# A helical minibinder against a RelE/ParE family toxin

The starting design is a 72-residue minibinder that lays its second and third helices against a type II toxin-antitoxin system RelE/ParE family toxin from Rhodobacterales. All structures and binding outcomes here come from computation, not from experiment.

Target sequence: MKVLLTATAEECLRAIWNHDRHYSETLADGFQRDIDRFMRDMIGDNPEIGHVWHAPRGIRRLIFRKRHNIFYVVRDGSAWILFIFDGRMDINQQIAEAGLDVETLIGRPDV

Starting binder: SELAEEIYRILKRAGINSPKEFAKAHREILAKFEEVLRRVFGPDSEEAKEALDRMIRALDEVLFRQWEEERQ

Folding the sequences together gives this model.
Amino acid sequence: MKVLLTATAEECLRAIWNHDRHYSETLADGFQRDIDRFMRDMIGDNPEIGHVWHAPRGIRRLIFRKRHNIFYVVRDGSAWILFIFDGRMDINQQIAEAGLDVETLIGRPDV
Amino acid sequence: SELAEEIYRILKRAGINSPKEFAKAHREILAKFEEVLRRVFGPDSEEAKEALDRMIRALDEVLFRQWEEERQ
Repeated sequence: MKVLLTATAEECLRAIWNHDRHYSETLADGFQRDIDRFMRDMIGDNPEIGHVWHAPRGIRRLIFRKRHNIFYVVRDGSAWILFIFDGRMDINQQIAEAGLDVETLIGRPDV
Repeated sequence: SELAEEIYRILKRAGINSPKEFAKAHREILAKFEEVLRRVFGPDSEEAKEALDRMIRALDEVLFRQWEEERQ
């Protein structure tokens, strides 16, 4: 199954990279490569691998390397990555700022 | 974590060493555990939510470890 990043998920990854590169560009680049490959391997090969975190919207949660919560949905034969949050962040606050309108997040009109 | 190490050892003895092999078991274990917690503690128990979160973290840790090992 194809794994697609929403603009919001790309922003999450950029924020992680910007934070990490101040300590090590090698580690920051490695993280980006590793999490991208992990999402494609795990979610691409098994879209139902993540725990159902929000049943009404079909949002699933999968944890990368103990700390990073990957939130995604399956829509139209693709897995859409909505958010990627560090487990030490206030996830409730981060989601409140980003919103849970799945159709807007993946760029689909709500029709 | 200690739970993740125990799960990893059990899977290794059973010959389940890759994420692909574990993916179905991962879902089934979590679904059964969630059902048990709901029946024992009720649908809104904070103890059940915490126990579920610990299980999710442990299962995903094992999944990541298997994925990382397969890449090497």

Binder helix 2 runs from target M42, past a loop carrying N46, E48 and I49, to H51. Helix 3 crosses the target strand holding R61, I63 and F64, then ends beside a target helix, where binder W67 lies against D34, R37, F38, D41 and M42. Both chains start with a phenylalanine at position 64, so keep track of which is meant.

Every edit is to the binder, and each trial is compared with the parent sequence, the best design up to that point.

## Helix 2 and the end of helix 3

Trial 1 makes the edits A23N+W67E. The predicted outcome is a large decline in binding. In the parent sequence, binder A23 touches target N46, while W67 covers target F38, M42 and their neighbours and hydrogen-bonds to D41. The variant cannot be placed reliably, so its contacts are unknown. Glutamate would remove a broad aromatic surface and bring negative charge near target D34 and D41, though A23N may share the blame.

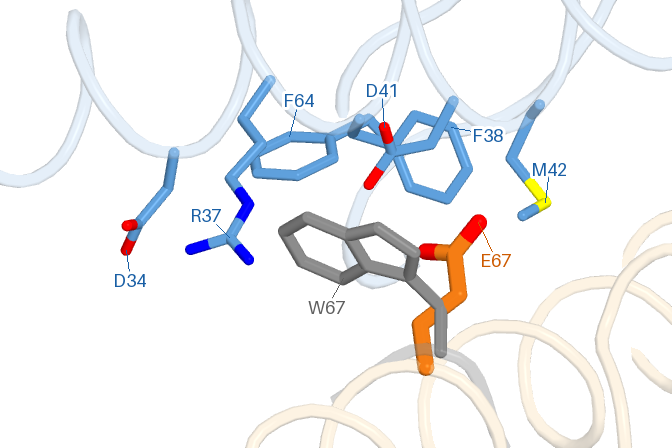
W67E, with the variant laid onto the earlier design's pose, shows the old side chain in gray, the new in orange, and target residues including F38, D41 and M42 in blue. These views use one predicted model apiece and draw its polar contacts as dashes; the discussion ignores those that don't recur across predictions.

In trial 2, L30I+L63R is predicted to destabilize the complex greatly. Binder L30 rests against target H51 and L63 against target I49, and after the edits no dependable binding arrangement emerges. A charged arginine on a hydrophobic contact is the more obvious suspect, but the pair cannot be separated.

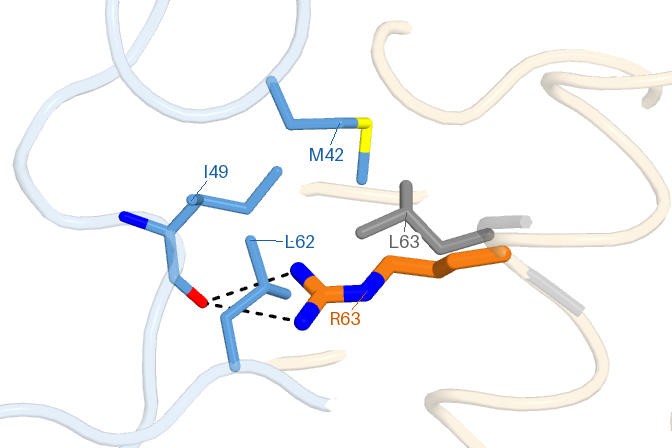
L63R is shown with target M42, I49 and L62.

Trial 3 tests A23E+E34L, which is very harmful to modelled binding. Binder E34 only grazes target H51, whereas A23 sits against target N46. The variant's position is again uncertain. One possibility is that the space beside the target loop suits alanine better than a longer, charged side chain.

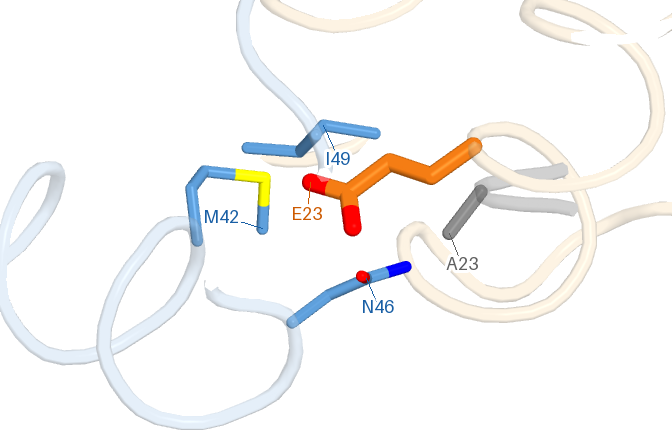
A23E is shown near target M42, N46 and I49, with the variant laid onto the earlier design's pose.

Trial 4, A23N+R71W, sharply decreases predicted affinity. Binder R71 forms a salt bridge with target D34 and lies against R37, despite their like charges. Tryptophan cannot supply that ion pair, but with no trustworthy placement, and A23 changed too, the cause stays open.

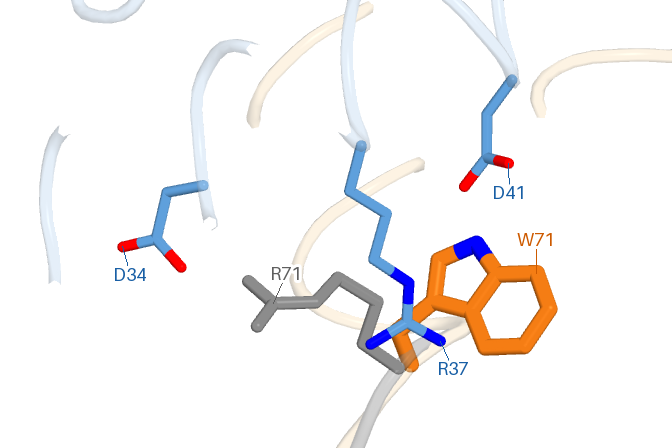
R71W is shown with target D34, R37 and D41.

## The target strands and the loop at I49

Trial 5 is the mutant R57G, and predicted binding is about the same. Binder R57 leans on target I63, close to the positive charge of target R61. Glycine removes that repulsion along with most of the contact. Either these effects cancel or neither matters much, and the parent sequence keeps R57.

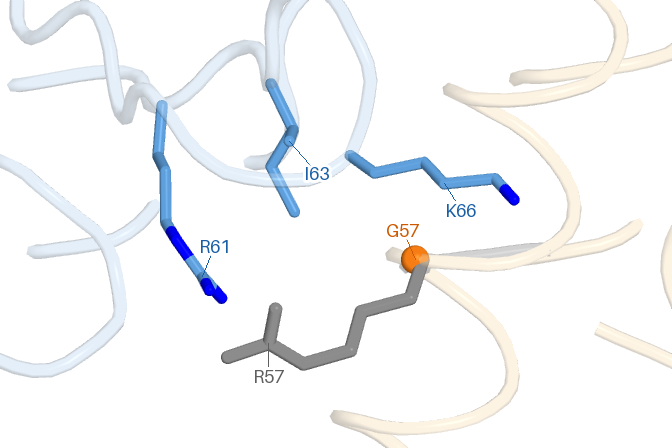
R57G is shown with target R61, I63 and K66.

Trial 6 introduces R27K+F64L, and the expected outcome is a steep decline. Binder position 27 trades contact with target E48 and I49 for a salt bridge to E48. L64 meets the same target residues as the phenylalanine: F38, F64 and R65. Binder E68 gains a salt bridge to target R65, while E61 loses its salt bridge and contact with target K66. These exchanges do not clearly explain so large a drop.

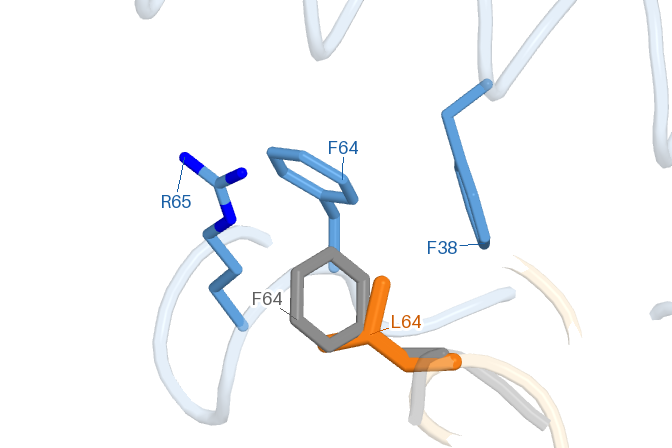
F64L is shown with target F38, F64 and R65.

In trial 7, I56V stabilizes the predicted complex. Both side chains rest on target H51, and with valine present, binder L52 reaches H51 as well. Removing one carbon may let the helix settle more comfortably against the ring in this background. I56V joins the parent sequence.

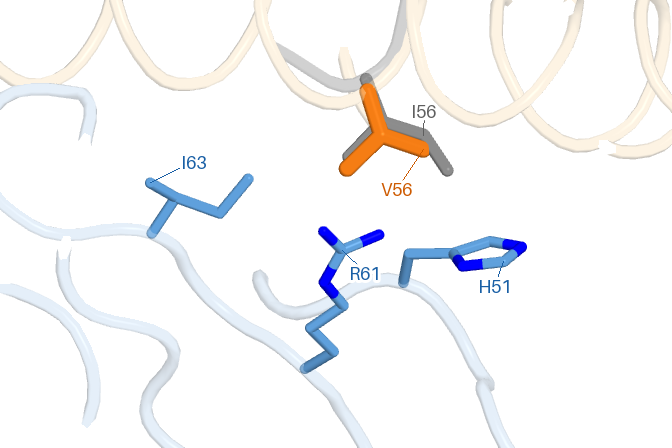
I56V is shown with target H51, R61 and I63.

Trial 8, H26K+F64V, is beneficial for modelled binding. By this stage binder H26 both touches target I49 and hydrogen-bonds to its backbone, and lysine keeps just the hydrogen bond. V64 stays against target F38 and F64 but no longer reaches R65. Binder A23 now meets target I49, and W67 meets target F64, suggesting a closer fit around the smaller valine.

Binder E68 gains its salt bridge to target R65 and E61 loses its bridge to K66. This also happens in trial 6, so that exchange alone cannot account for either result. Neither edit can be credited separately, and both are carried forward.

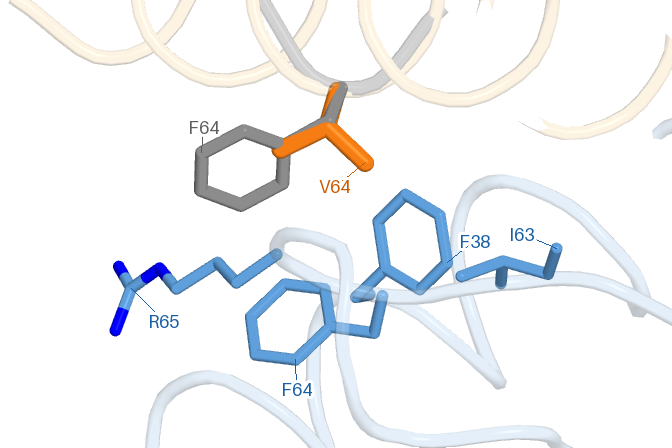
F64V is shown with target F38, I63, F64 and R65.

Trial 9, K26T+V64M, greatly decreases computed affinity. The short threonine loses the hydrogen bond to target I49's backbone, while methionine extends to target R65. The binder shifts, parting its P19 from target M42 and breaking its R27 salt bridge to target E48. A lost anchor, crowding at position 64, or both could be responsible.

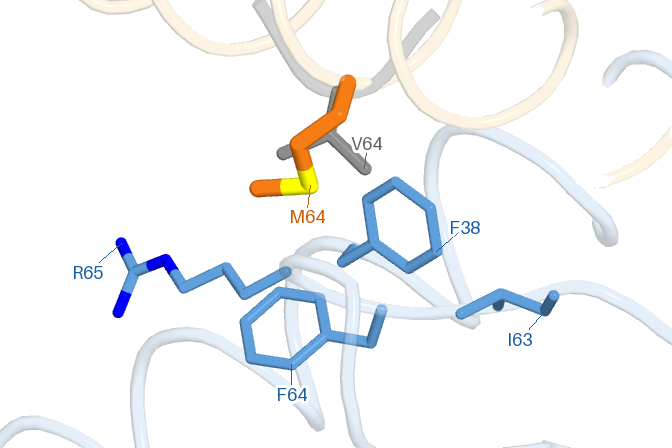
V64M is shown with target F38, I63, F64 and R65.

Trial 10 is the mutant R27M+V64I, with predicted binding essentially preserved. Methionine touches target E48 without the salt bridge, and binder W67 loses some contact with target D41. Isoleucine keeps target F38 and F64 and also reaches R65, so touching R65 need not be costly. Like valine, it branches close to the backbone, a shape that may suit this spot. Neither edit is kept.

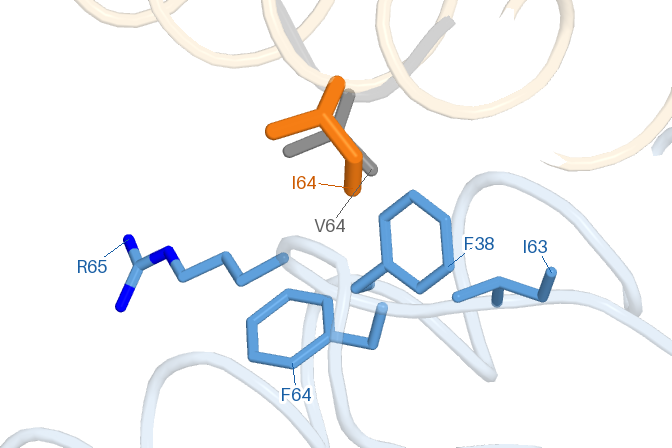
V64I is shown with target F38, I63, F64 and R65.

## The target helix, R61 and H51

Trial 11 brings in L52Q+W67A, and predicted binding falls steeply. Binder L52 lies against target H51, and W67 spans the target helix and F64. No reliable placement is found for the variant. Alanine can neither fill the tryptophan's space nor hydrogen-bond to target D41, although a polar residue at 52 may also contribute.

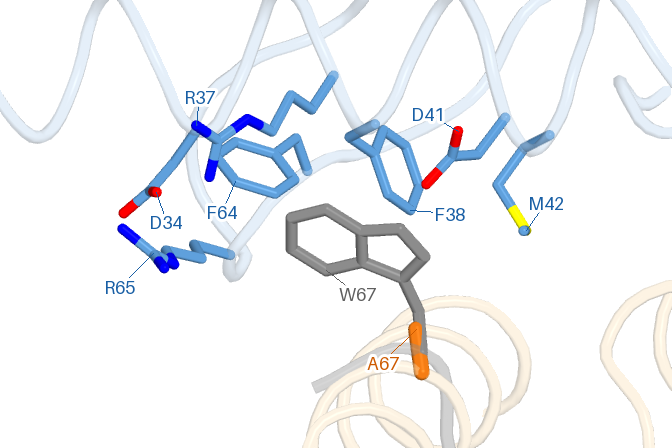
W67A is shown near target F38, D41, M42 and F64, with the variant laid onto the earlier design's pose.

In trial 12, D53E leaves the modelled complex about as stable as before. Either acid forms a salt bridge with target R61, whose long, flexible side chain can presumably absorb the difference in reach. The parent sequence keeps D53.

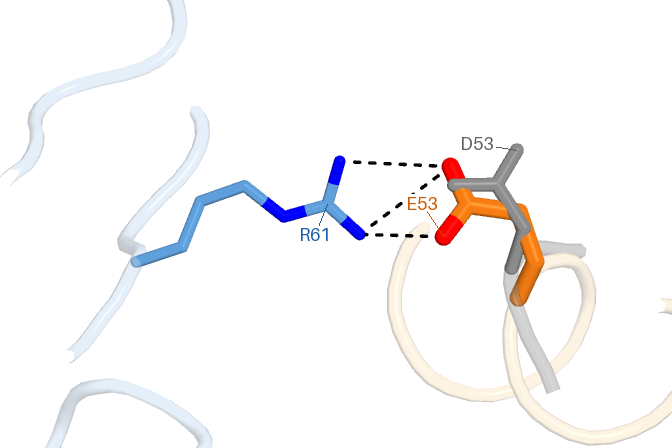
D53E is shown with target R61.

Trial 13, R71G, is very harmful to predicted binding. Glycine gives up the salt bridge to target D34 and makes no lasting contact. Binder A23 also loses target I49, and W67 loses some contact with D41. Gains elsewhere, including a hydrogen bond from binder R57 to the backbone of target G87 and a restored bridge from E61 to target K66, do not compensate. This single edit shows that position 71 matters, probably through its ion pair, though glycine may also loosen the helix end.

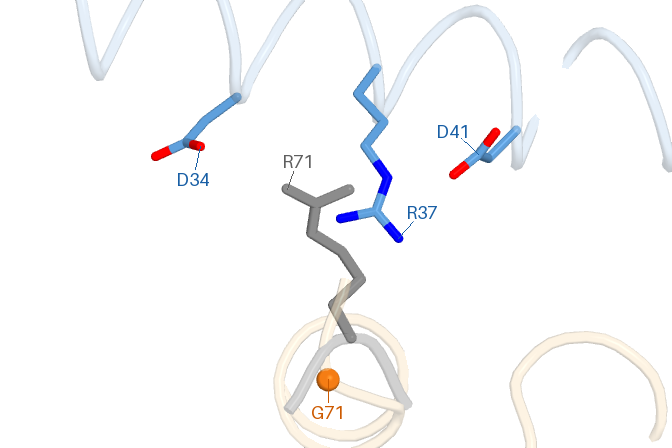
R71G is shown with target D34, R37 and D41.

Trial 14, R38E+L52F, increases predicted affinity. Binder position 38 has no steady contact with the target before or after. F52 only brushes target H51, where leucine made firmer contact, and binder A23 leaves target N46. The contacts do not explain the gain, which could involve overall charge or packing within the binder. Both edits enter the parent sequence.

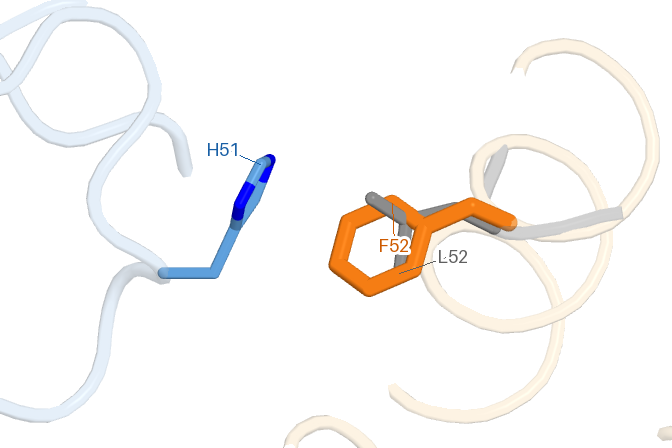
L52F is shown with target H51.

Trial 15 is the mutant D53E+V56I, and expected binding is preserved. E53 keeps the salt bridge to target R61, I56 stays on target H51, and binder F52 meets H51 more fully. Restoring isoleucine has no clear cost here, so valine's advantage in trial 7 may depend on its neighbours. The parent sequence stands.

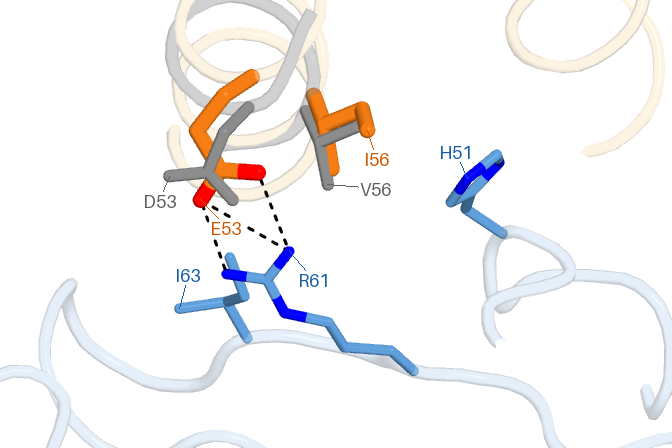
V56I and D53E are shown with target H51, R61 and I63.

## The strand at I63 and the start of helix 2

Trial 16 makes the edit D60E. The predicted outcome is a large decline. Binder D60 lies against target I63 and hydrogen-bonds to its backbone. Glutamate keeps both interactions and adds target L62, while binder F52 settles onto target H51, so no lost contact explains the result. A backbone partner is less mobile than the arginine facing position 53, and reaching it with a longer side chain may impose strain.

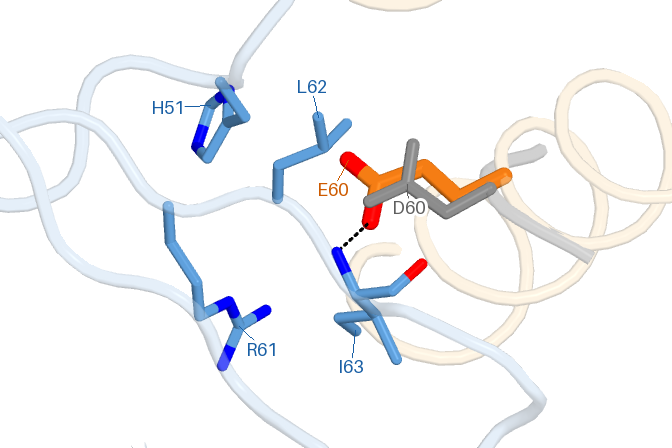
D60E is shown with target H51, R61, L62 and I63.

In trial 17, P19A+R57E leaves predicted stability about unchanged. Alanine touches target M42 as proline does, and binder F52 again meets target H51. E57 keeps the contact with target I63 and removes the like-charge pairing with R61, without forming a salt bridge. Together with trial 5, this suggests the repulsion costs little. Neither edit is carried forward.

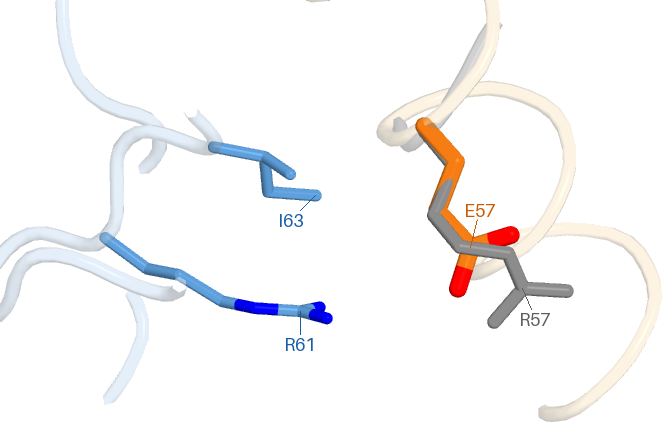
R57E is shown with target R61 and I63.

Trial 18, R57V+W67Q, is very harmful to computed binding. The variant has no dependable placement, so the fate of binder 57's contact with target I63 is unknown. Because that position tolerates glycine and glutamate, W67Q is the likelier cause. Glutamine can donate a hydrogen bond, but lacks the ring that covers target F38, M42 and F64.

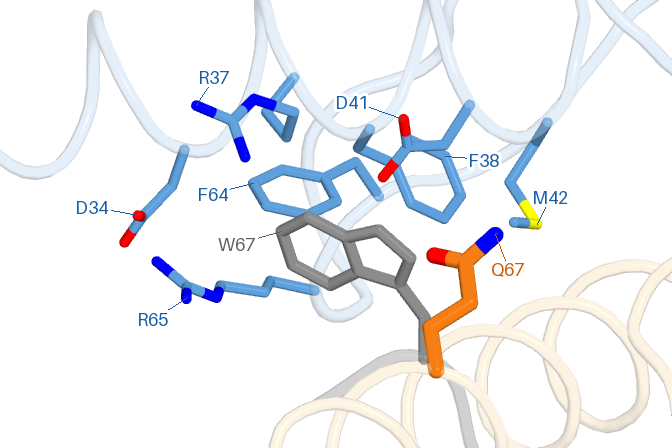
W67Q is shown near target F38, D41, M42 and F64, with the variant laid onto the earlier design's pose.

Trial 19, F22M, does not appreciably alter predicted affinity. Both side chains merely skim target I49, so exchanging one hydrophobic residue for another probably changes little at the interface. The parent sequence keeps F22.

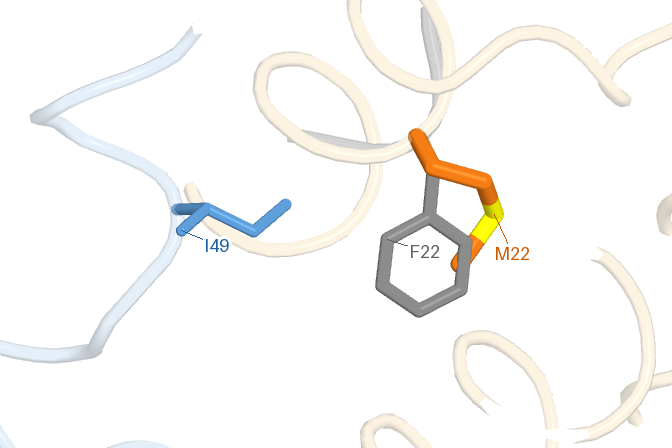
F22M is shown with target I49.

## The interface as a whole

The best design comes from trial 14 and carries H26K+R38E+L52F+I56V+F64V. It is predicted to bind far better than the start, with a confidently modelled interface.

Final binder: SELAEEIYRILKRAGINSPKEFAKAKREILAKFEEVLERVFGPDSEEAKEAFDRMVRALDEVLVRQWEEERQ

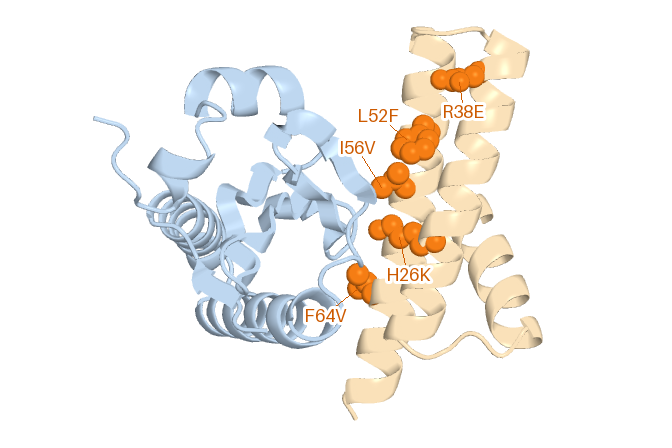
The whole final complex shows the target in pale blue, the binder in pale orange, and side chains that differ from the start as orange spheres.

The predictions favor a hydrophobic centre on target F38, M42, I49 and F64, covered by binder L63, a compact branched residue at 64, and W67 with its hydrogen bond to target D41. Every variant replacing W67 fares much worse, as do those with L63R, leucine or methionine at 64, or a larger polar residue at A23, though each carries a second edit.

Around that centre, the clearest preferences are for aspartate at binder 60, bonded to the backbone of target I63, and arginine at 71, paired with target D34. Avoid lengthening the first or trimming the second to glycine. The favored designs also keep a side chain at 26 long enough to hydrogen-bond to target I49's backbone, either acid at 53 facing target R61, and hydrophobic residues at 30, 52 and 56 around target H51. Binder positions 19, 22 and 57 appear more forgiving, and for this target the predictions reward the fit of a side chain more than simply adding contacts.